The target is a GIY-YIG nuclease family protein from Bacillales.

Target sequence: MREIDLLSFLDLFSSKVKGSLFLRGMKTNIETLRMDNSFIEEIKNECGIYYFIQDEQIVYVGRALPSVGLKSRILNQINAFGDTKWDTVINDNKTEIGVIIFEDFDQWYFISALEHFLIEKLERPIFNKRC

Starting nanobody, numbered sequentially like the target: QVQLVESGGGLVQAGGSLRLSCAASGLTVSTYTMGWFRQAPGKEREFVAAINNFGYTGYADSVKGRFTISRDNSKNTQYLQMNSLKPEDTAVYYCAARDGILLRDEGRYDYWGQGTQVTVSS

Here is the predicted structure of the unmutated complex.
């Protein structure tokens, strides 16, 4: 399933929440991320959802709670070792990384629910089969 | 100062087409979520269409397949192409803008135009 599907499911999730969700989105790719710190600096104090896109397909969805943060989670994923299939994702310079930032700290309780909702609606991306 | 100015409204026969424009100043349309809402007499204002900074578009069910939202970043302008118009589409159409990526939550739109009248005669 593609990024446009994720965005549509985000809209659907938001429709099930009483009140407004305060979500911001950003996107980069592996090549840009390795050449320029601006993306990492923008998210260094942020929490929410992150996702990886390879060949126009969402291959992984993860979460970063306020206690850990998006920067730490993403750096851990792109520096992971010991899975030869995951290495094909993070060694592809065109692999994209998107984030959905929860701008209202009081809404952090929804982060794990949104992650699970997206994984189910996206029909369990290839690297989420065990979540 | 953010200003949104709608144009392109008017009177059109059922089955006809109109293209609405929303020229923006004080914000960049490519970095905002840009939307269209409408209000018919005696009714609540309703979501019509929006496009976010990722280029993701959403439409109300009543207009899906007939209306197309787009933007021209070089002119800092968004557009609503309205085809196969029906008398039920008669309303004041408002351009609106918000930060963030969600499309439908009217209460999160911080900037609004003055509206343009669209009248579809049978």
């Amino acid at each position: 399933m593609r990024e446009i599907d994720l965005l549509s499911f985000l809209d659907l999730f938001s429709s099930k929440v009483k009140g407004s969700l305060f979500l911001r989105g950003m996107k980069t790719n592996i090549e840009t991320l390795r050449m320029d710190n601006s993306f990492i600096e923008e998210i260094k104090n942020e929490c929410g959802i992150y996702y990886f896109i390879q060949d126009e397909q969402i291959v992984y969805v993860g979460r970063a709670l306020p206690s850990v943060g998006l920067k730490s989670r993403i750096l851990n994923q792109i520096n992971a070792f010991g899975d030869t299939k995951w290495d094909t994702v993070i060694n592809d310079n065109k692999t994209e990384i998107g984030v959905i930032i929860f701008e209202d700290f009081d809404q952090w309780y929804f982060i794990s629910a949104l992650e699970h909702f997206l994984i189910e609606k996206l029909e369990r991306p290839i690297f989420n089969k065990r979540c | 100062q953010v200003q949104l100015v709608e144009s392109g409204g008017g009177l059109v026969q059922a089955g006809g087409s109109l293209r609405l424009s929303c020229a923006a100043s004080g914000l960049t349309v490519s970095t905002y979520t840009m939307g269209w809402f409408r209000q018919a007499p005696g009714k609540e204002r309703e979501f019509v269409a929006a496009i976010n900074n990722f280029g993701y578009t959403g439409y109300a069910d009543s207009v899906k397949g007939r209306f197309t939202i787009s933007r021209d970043n070089s002119k800092n302008t968004q557009y609503l192409q309205m085809n196969s118009l029906k008398p039920e589409d008669t309303a004041v159409y408002y351009c609106a803008a918000r930060d963030g990526i969600l499309l439908r939550d009217e209460g999160r739109y911080d900037y609004w135009g003055q509206g343009t009248q669209v009248t579809v005669s049978s």

All structures here are computed, and every effect on binding is judged from those models, not measured.

Q: In the first round, is the Asn53Tyr variant predicted to bind less well than its parent, the starting design?

A: No, about as well, and the parent stays. Binder Asn53, in CDR2, only grazes target Gly25, whereas tyrosine lies against it and hydrogen-bonds to its backbone. Meanwhile binder Ile101 gains target Leu7 but loses Leu10, Arg24 and Ile100, which may cancel the benefit.

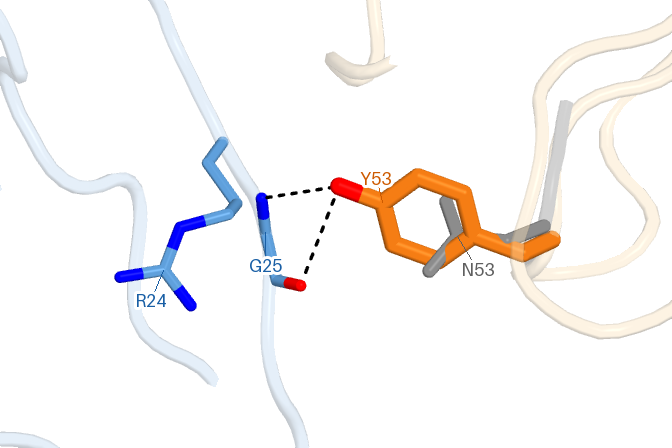
Asn53Tyr beside target Arg24 and Gly25, with the old side chain gray, the new one orange and the target's residues blue. Throughout, dashed lines are the polar contacts of just the one model drawn; some don't hold up in repeat predictions, and the text doesn't count them.

Q: Is Tyr56Gly + Arg108Leu expected to increase affinity?

A: No, a large decrease is expected, and the variant has no reliable pose. In the parent, CDR2 Tyr56 covers target helix residues Ile4, Leu7 and Ser8, while CDR3 Arg108 rests on target Ser20 and Phe22. Glycine has no side chain to cover the helix, a plausible cost, though the two changes cannot be separated.

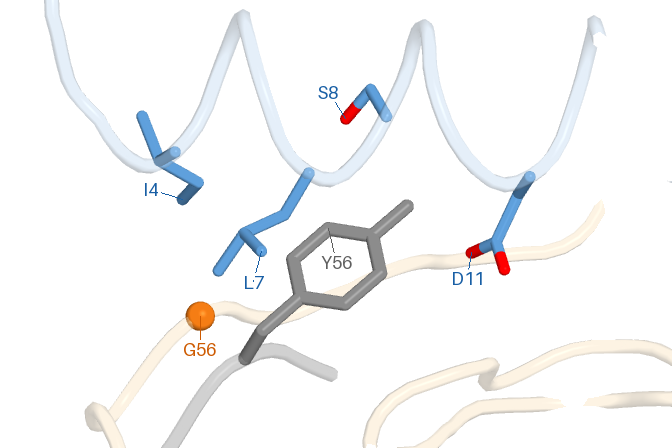
Tyr56Gly with target Ile4, Leu7, Ser8 and Asp11.

Q: Does Asp105Tyr strengthen the modelled hold on the target?

A: No, predicted binding weakens. Binder Asp105, in CDR3, hydrogen-bonds to Ser20 in a target loop. The tyrosine variant cannot be placed with confidence, but a bulky ring may be a poor substitute for a short carboxylate at this polar contact.

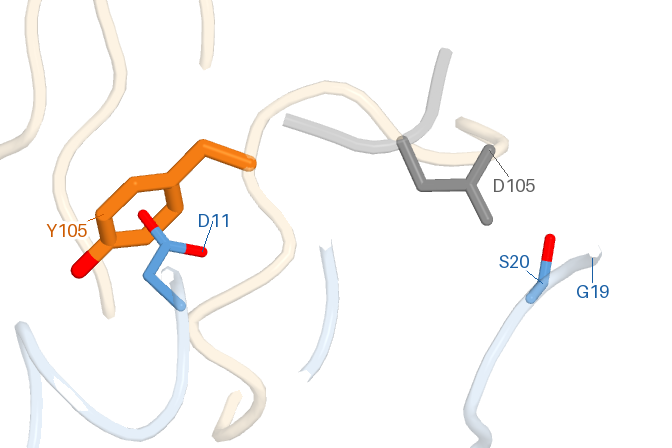
Asp105Tyr, laid onto the parent's pose, with target Asp11, Gly19 and Ser20.

Q: Does Ile101Phe + Asp105Tyr leave predicted binding intact?

A: No, it impairs it severely and leaves the pose uncertain. Binder Ile101, in CDR3, nestles among target Leu10, Leu23, Arg24, Gly25 and Ile100, and its backbone hydrogen-bonds to that of Leu23. The pair fares worse than Asp105Tyr alone, suggesting that phenylalanine, though hydrophobic, is too large or the wrong shape for this site.

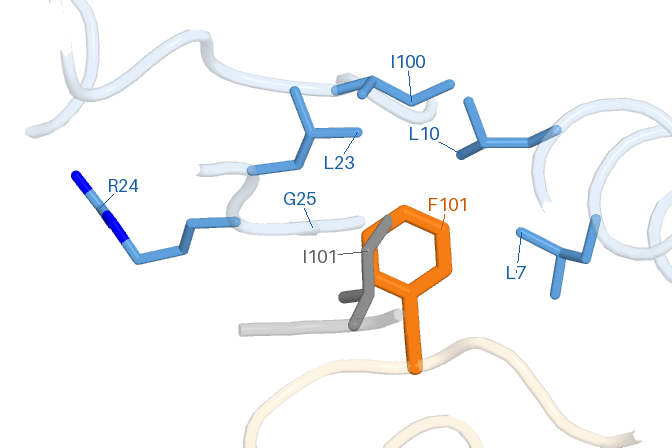
Ile101Phe with target Leu7, Leu10, Leu23, Arg24, Gly25 and Ile100.

Q: Is the Leu103Thr variant predicted to bind less well than the parent?

A: Yes, far less well, with no dependable pose. Binder Leu103 only brushes target Asp11, so its contacts do not explain the loss. Perhaps it supports the shape of CDR3, which a smaller, beta-branched threonine could disturb.

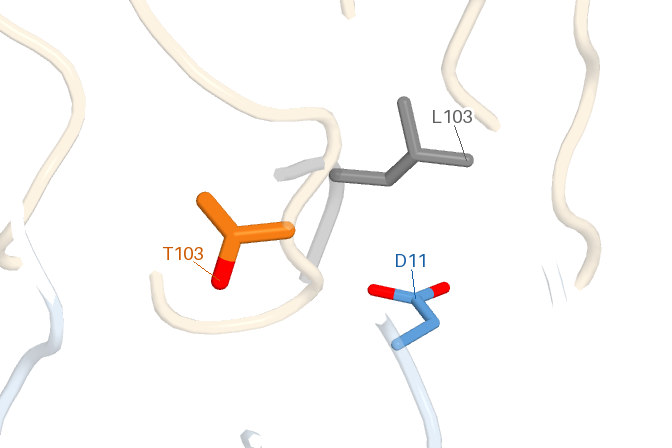
Leu103Thr, laid onto the parent's pose, near target Asp11.

Q: Is Leu102Gly expected to raise affinity?

A: No, a steep fall is expected, and the model finds no convincing pose. Binder Leu102 sits against target Leu10, Ser14 and Leu23, where helix and strand meet. Glycine removes the whole side chain and probably loosens the loop next to Ile101 as well.

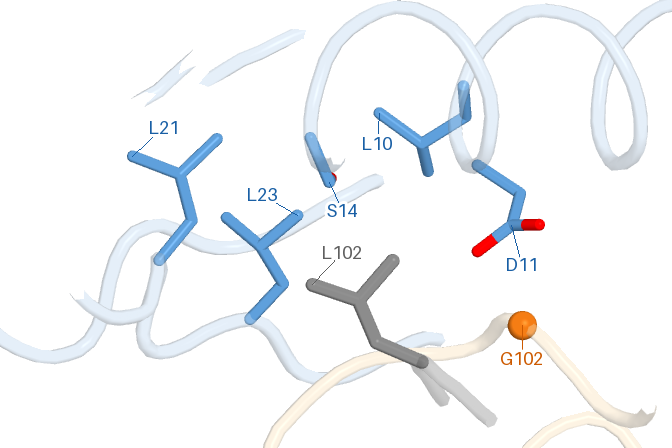
Leu102Gly with target Leu10, Asp11, Ser14, Leu21 and Leu23.

Q: Does Ile101Asn + Leu102Tyr tighten the predicted grip?

A: No, predicted binding becomes much weaker and the placement is unreliable. Both original side chains are aliphatic and contact target Leu10 and Leu23. Asparagine would put a polar amide on this greasy surface and tyrosine might crowd it, so either could be responsible.

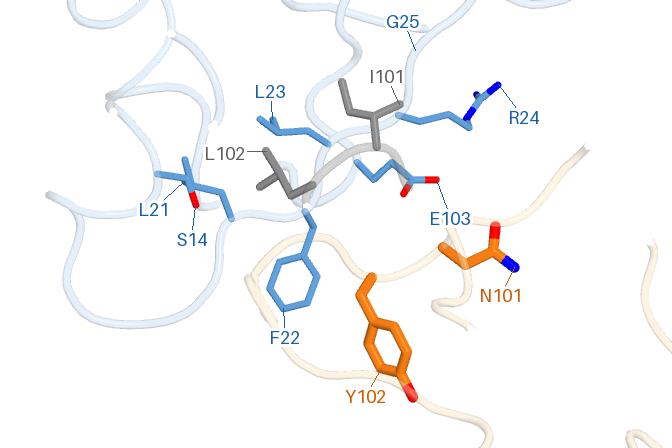
Ile101Asn + Leu102Tyr, laid onto the parent's pose, with target Ser14, Leu21, Phe22, Leu23, Arg24 and Gly25.

Q: Does Arg108Thr preserve predicted binding?

A: Yes, and it improves it greatly, so this variant becomes the parent. Binder Arg108 lies against target Ser20 and Phe22, while threonine keeps only Phe22. Elsewhere, binder Phe54 reaches target Glu3 and Tyr56 gains a hydrogen bond to Asp11, although Ile101 loses Leu10. Replacing a long, charged side chain with a compact one may let the whole nanobody settle more favorably.

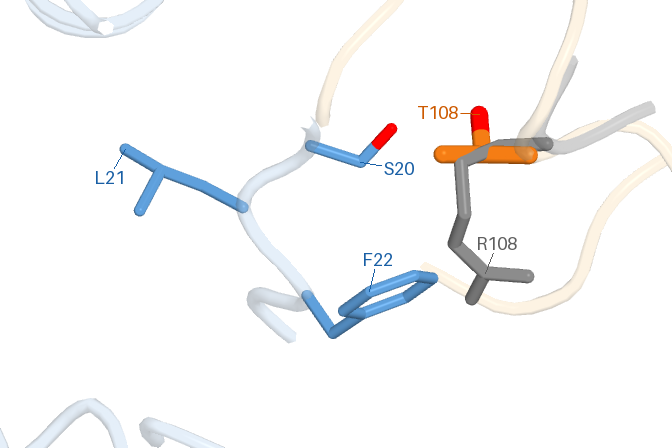
Arg108Thr with target Ser20, Leu21 and Phe22.

Q: Is the Arg104Asn + Asp105Glu variant predicted to bind less well than this parent?

A: Yes, much less well, and no trustworthy pose emerges. Binder Arg104 hardly touches target Asp11, but asparagine gives up a positive charge near that acid. Glutamate keeps the charge of binder Asp105, yet its extra length may spoil the hydrogen bond to target Ser20. The loss cannot be assigned to either alone.

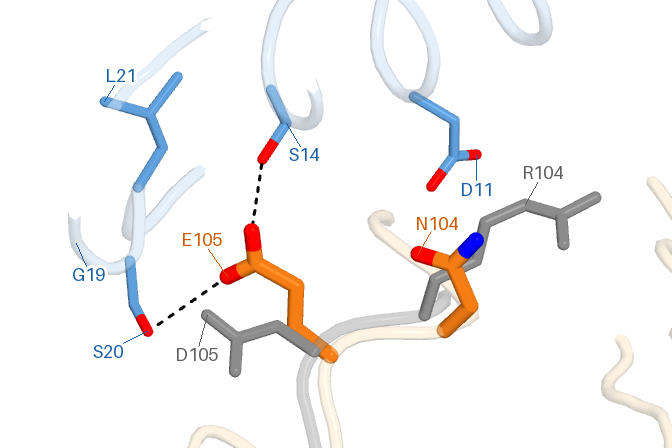
Arg104Asn + Asp105Glu with target Asp11, Ser14, Gly19, Ser20 and Leu21.

Q: Should Tyr56Leu + Arg104His be expected to increase affinity?

A: No, a decrease is expected. Binder Leu56 still covers target Ile4, Leu7 and Ser8, but lacks a hydroxyl to repeat tyrosine's hydrogen bond to Asp11. Binder His104 makes its own hydrogen bond to Asp11, which arginine only skims. That new bond apparently fails to make up for losing the tyrosine, the arginine's charge, or both.

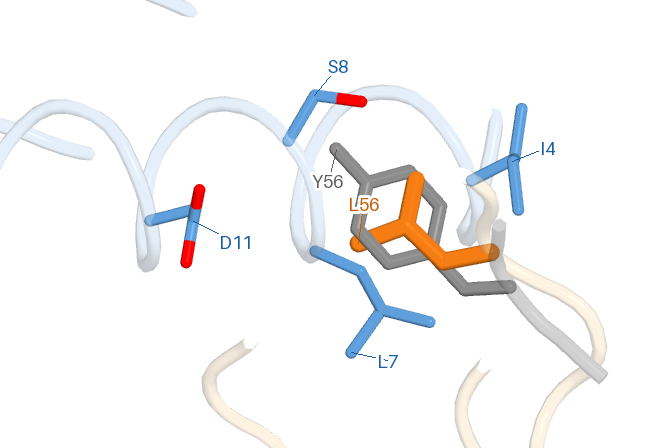
Tyr56Leu with target Ile4, Leu7, Ser8 and Asp11.

Q: Does Thr57Arg + Leu102Thr strengthen binding in the model?

A: Yes, it strengthens it, and both changes enter the new parent. Binder position 57, in CDR2, has no lasting target contact before or after. Binder Leu102 contacts target Leu10, Ser14, Leu21 and Leu23, whereas threonine keeps only Leu23. In exchange, binder Ile101 regains Leu10, and Tyr56 and Arg104 both press against Asp11. The benefit may come from this resettling, but the round cannot show which change drives it.

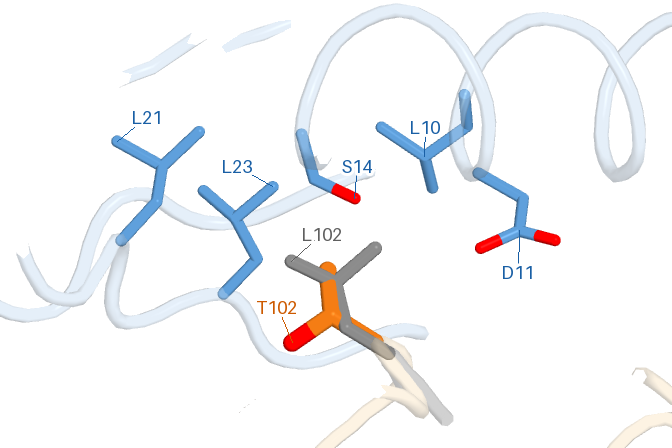
Leu102Thr with target Leu10, Asp11, Ser14, Leu21 and Leu23.

Q: Does Phe54Gly + Tyr56Met leave modelled binding intact?

A: No, it damages it badly, and the pose becomes doubtful. Binder Phe54 spans target Glu3 and Leu7 on the helix and Gly25 and Met26 on the strand. Tyr56 covers Ile4, Leu7, Ser8 and Asp11 and hydrogen-bonds to the last. Removing both CDR2 rings probably strips away much of the nonpolar contact around target Leu7.

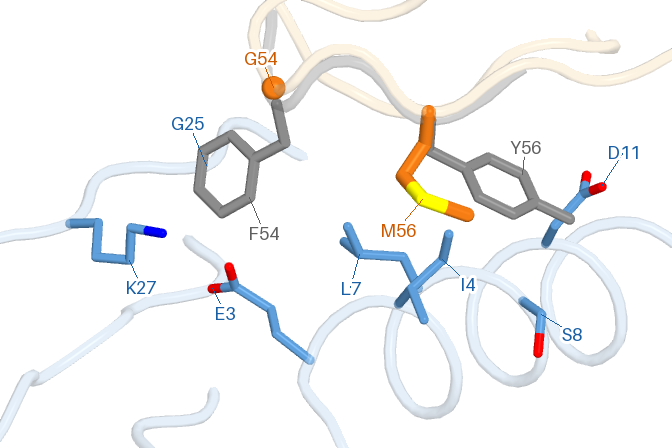
Phe54Gly + Tyr56Met, laid onto the parent's pose, with target Glu3, Ile4, Leu7, Ser8, Asp11, Gly25 and Lys27.

Q: Is the Tyr56Lys + Ile101Asn variant predicted to bind less well than the parent?

A: Yes, far less well, again without a credible pose. Binder Tyr56 and Ile101 both touch target Leu7, and Ile101 also meets Leu10 and Leu23. Lysine could in principle pair with target Asp11, but a charged chain and a polar amide seem poor covers for these leucines. Asn101 has now appeared in two large losses, though never alone.

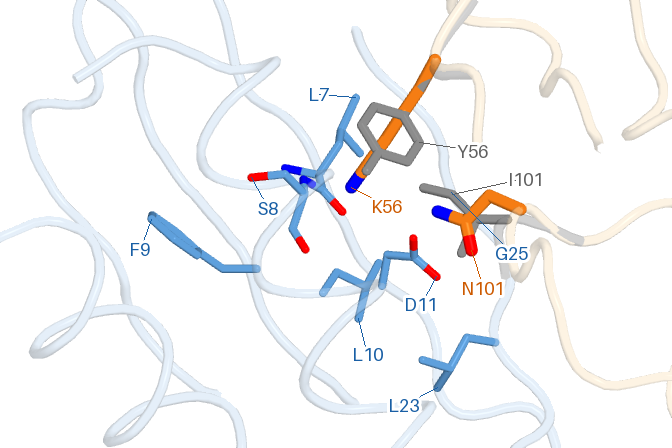
Tyr56Lys + Ile101Asn, laid onto the parent's pose, with target Leu7, Ser8, Leu10, Asp11, Leu23 and Gly25.

Q: Is Asn53Tyr + Tyr56Met expected to improve affinity?

A: No, a decline is expected. Binder Asn53 now hydrogen-bonds to the backbone of target Gly25, and tyrosine keeps that bond while adding packing. Binder Met56 retains target Ile4, Leu7 and Ser8 but loses Asp11. CDR3 also rearranges: among other shifts, Leu103 gains a backbone hydrogen bond to target Asp11, Asp105 loses its bond to Ser20, and Asp99 comes near the like charge of target Glu103. Since Asn53Tyr was neutral in an earlier parent, methionine is the likelier cause.

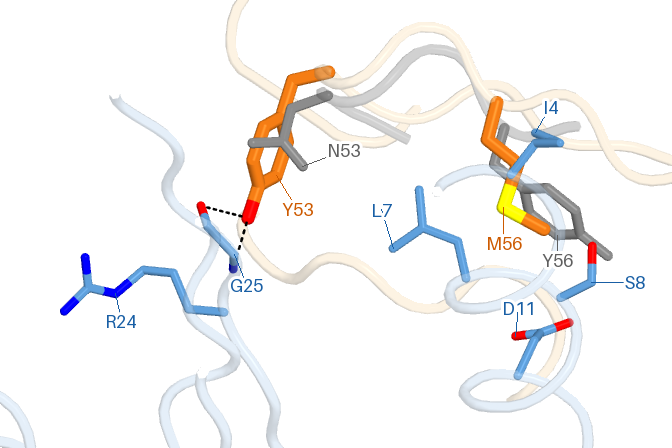
Asn53Tyr + Tyr56Met with target Ile4, Leu7, Ser8, Asp11, Arg24 and Gly25.

Q: Does Tyr56Met + Thr102Leu strengthen the computed interaction?

A: No, predicted binding gets much weaker. Binder Met56 holds only target Ile4 and Leu7, giving up Ser8 and Asp11. Binder Leu102 adds target Leu10 and Asp11 to threonine's contact with Leu23, and Leu103 gains a backbone hydrogen bond to Asp11. However, binder Asn53 loses its bond to target Gly25, Ile101 leaves Leu7 and Arg104 leaves Asp11. The losses appear to outweigh the added packing.

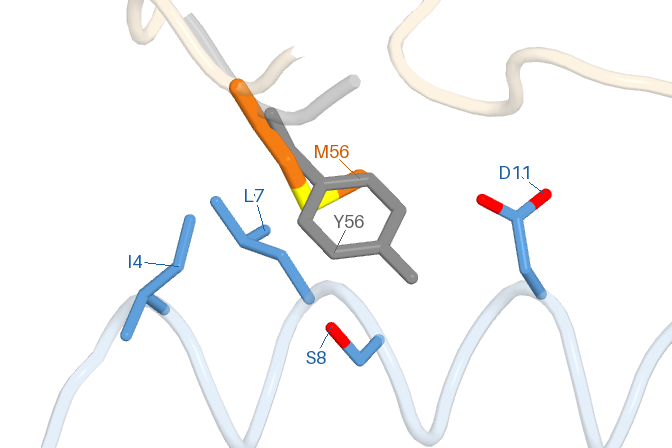
Tyr56Met with target Ile4, Leu7, Ser8 and Asp11.

Q: Does Thr102Leu by itself leave predicted binding intact?

A: No, it impairs it, though less than when paired with Tyr56Met, which again counts against methionine. Binder Leu102 reaches target Leu10, Ser14 and Leu21 as well as Leu23. Yet binder Asn53 loses its hydrogen bond to target Gly25, and Tyr56 parts from Asp11. In this parent, the larger side chain seems to gain locally at the expense of CDR2.

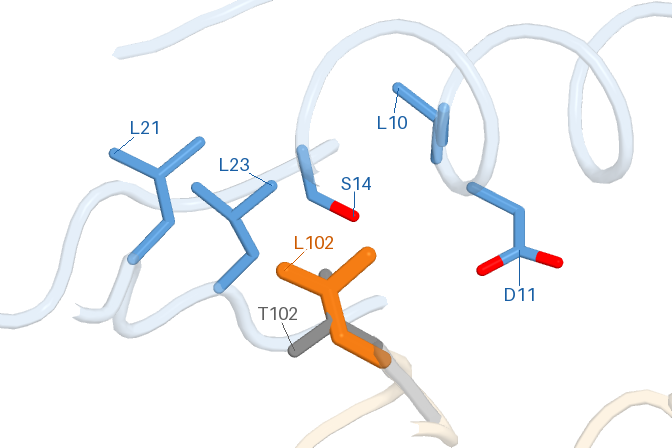
Thr102Leu with target Leu10, Asp11, Ser14, Leu21 and Leu23.

Q: Is the Arg98Gln + Thr102Leu variant predicted to bind less well than the parent?

A: No, it is predicted to bind better, and both changes are kept. Binder Arg98, in CDR3, only grazes target Phe22 and Leu23, and glutamine makes no persistent contact. Binder Leu102 extends from target Leu23 to Leu10, Asp11, Ser14 and Leu21. Binder Leu103 and Arg104 gain backbone hydrogen bonds to Asp11 and Phe54 reaches Lys27, while Tyr56 loses Asp11 and Ile101 loses Leu10. Because Thr102Leu alone is unfavorable, Arg98Gln makes the difference, perhaps by giving CDR3 room to seat the leucine.

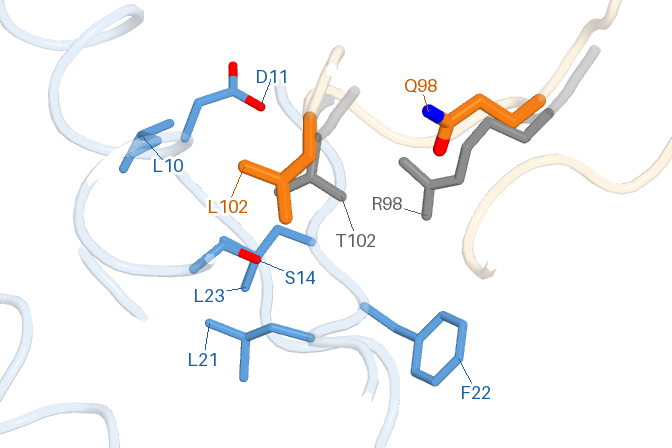
Arg98Gln + Thr102Leu with target Leu10, Asp11, Ser14, Leu21, Phe22 and Leu23.

That variant is the best overall, with a confidently modelled interface and predicted binding far better than the start. It carries Thr57Arg + Arg98Gln + Arg108Thr, with position 102 back at leucine.

Final sequence: QVQLVESGGGLVQAGGSLRLSCAASGLTVSTYTMGWFRQAPGKEREFVAAINNFGYRGYADSVKGRFTISRDNSKNTQYLQMNSLKPEDTAVYYCAAQDGILLRDEGTYDYWGQGTQVTVSS

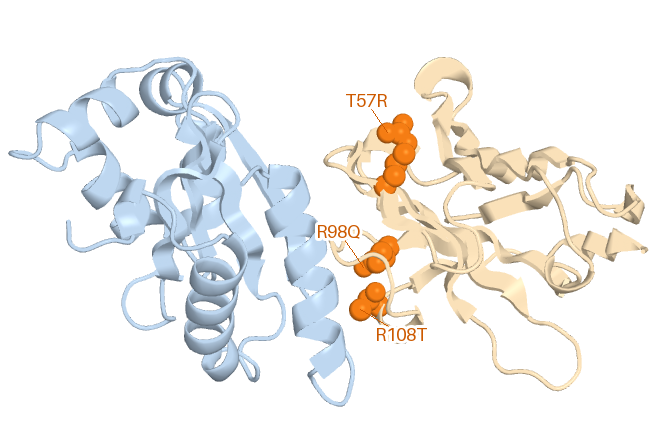
The whole final complex, with the target pale blue, the binder pale orange and the side chains that differ from the start as orange spheres.

The predictions favor a binder that covers the target's hydrophobic patch around Leu7, Leu10 and Leu23. In CDR2, that means aromatic rings, with Phe54 bridging helix and strand and Tyr56 lying on target Ile4, Leu7 and Ser8. In CDR3, it means aliphatic Ile101, with its backbone bonded to target Leu23. Binder position 102 takes threonine alongside Arg98 or leucine alongside Gln98, so it is best judged together with its surroundings.

Around that core, the models favor hydrogen bonds from binder Asn53 to target Gly25, from Leu103 and Arg104 to Asp11, and from short, acidic Asp105 to Ser20. Near target Phe22, they prefer compact, uncharged threonine at binder position 108 and, with Leu102, glutamine at 98 over arginine. The contribution of binder Arg57 remains unresolved.

The predictions argue against glycine at binder position 102, threonine at 103 and tyrosine at 105. On the evidence of paired changes, they also discourage removing the CDR2 rings or making position 101 polar or aromatic. Extra contacts at one position are worth having only when the rest of the modelled interface holds together.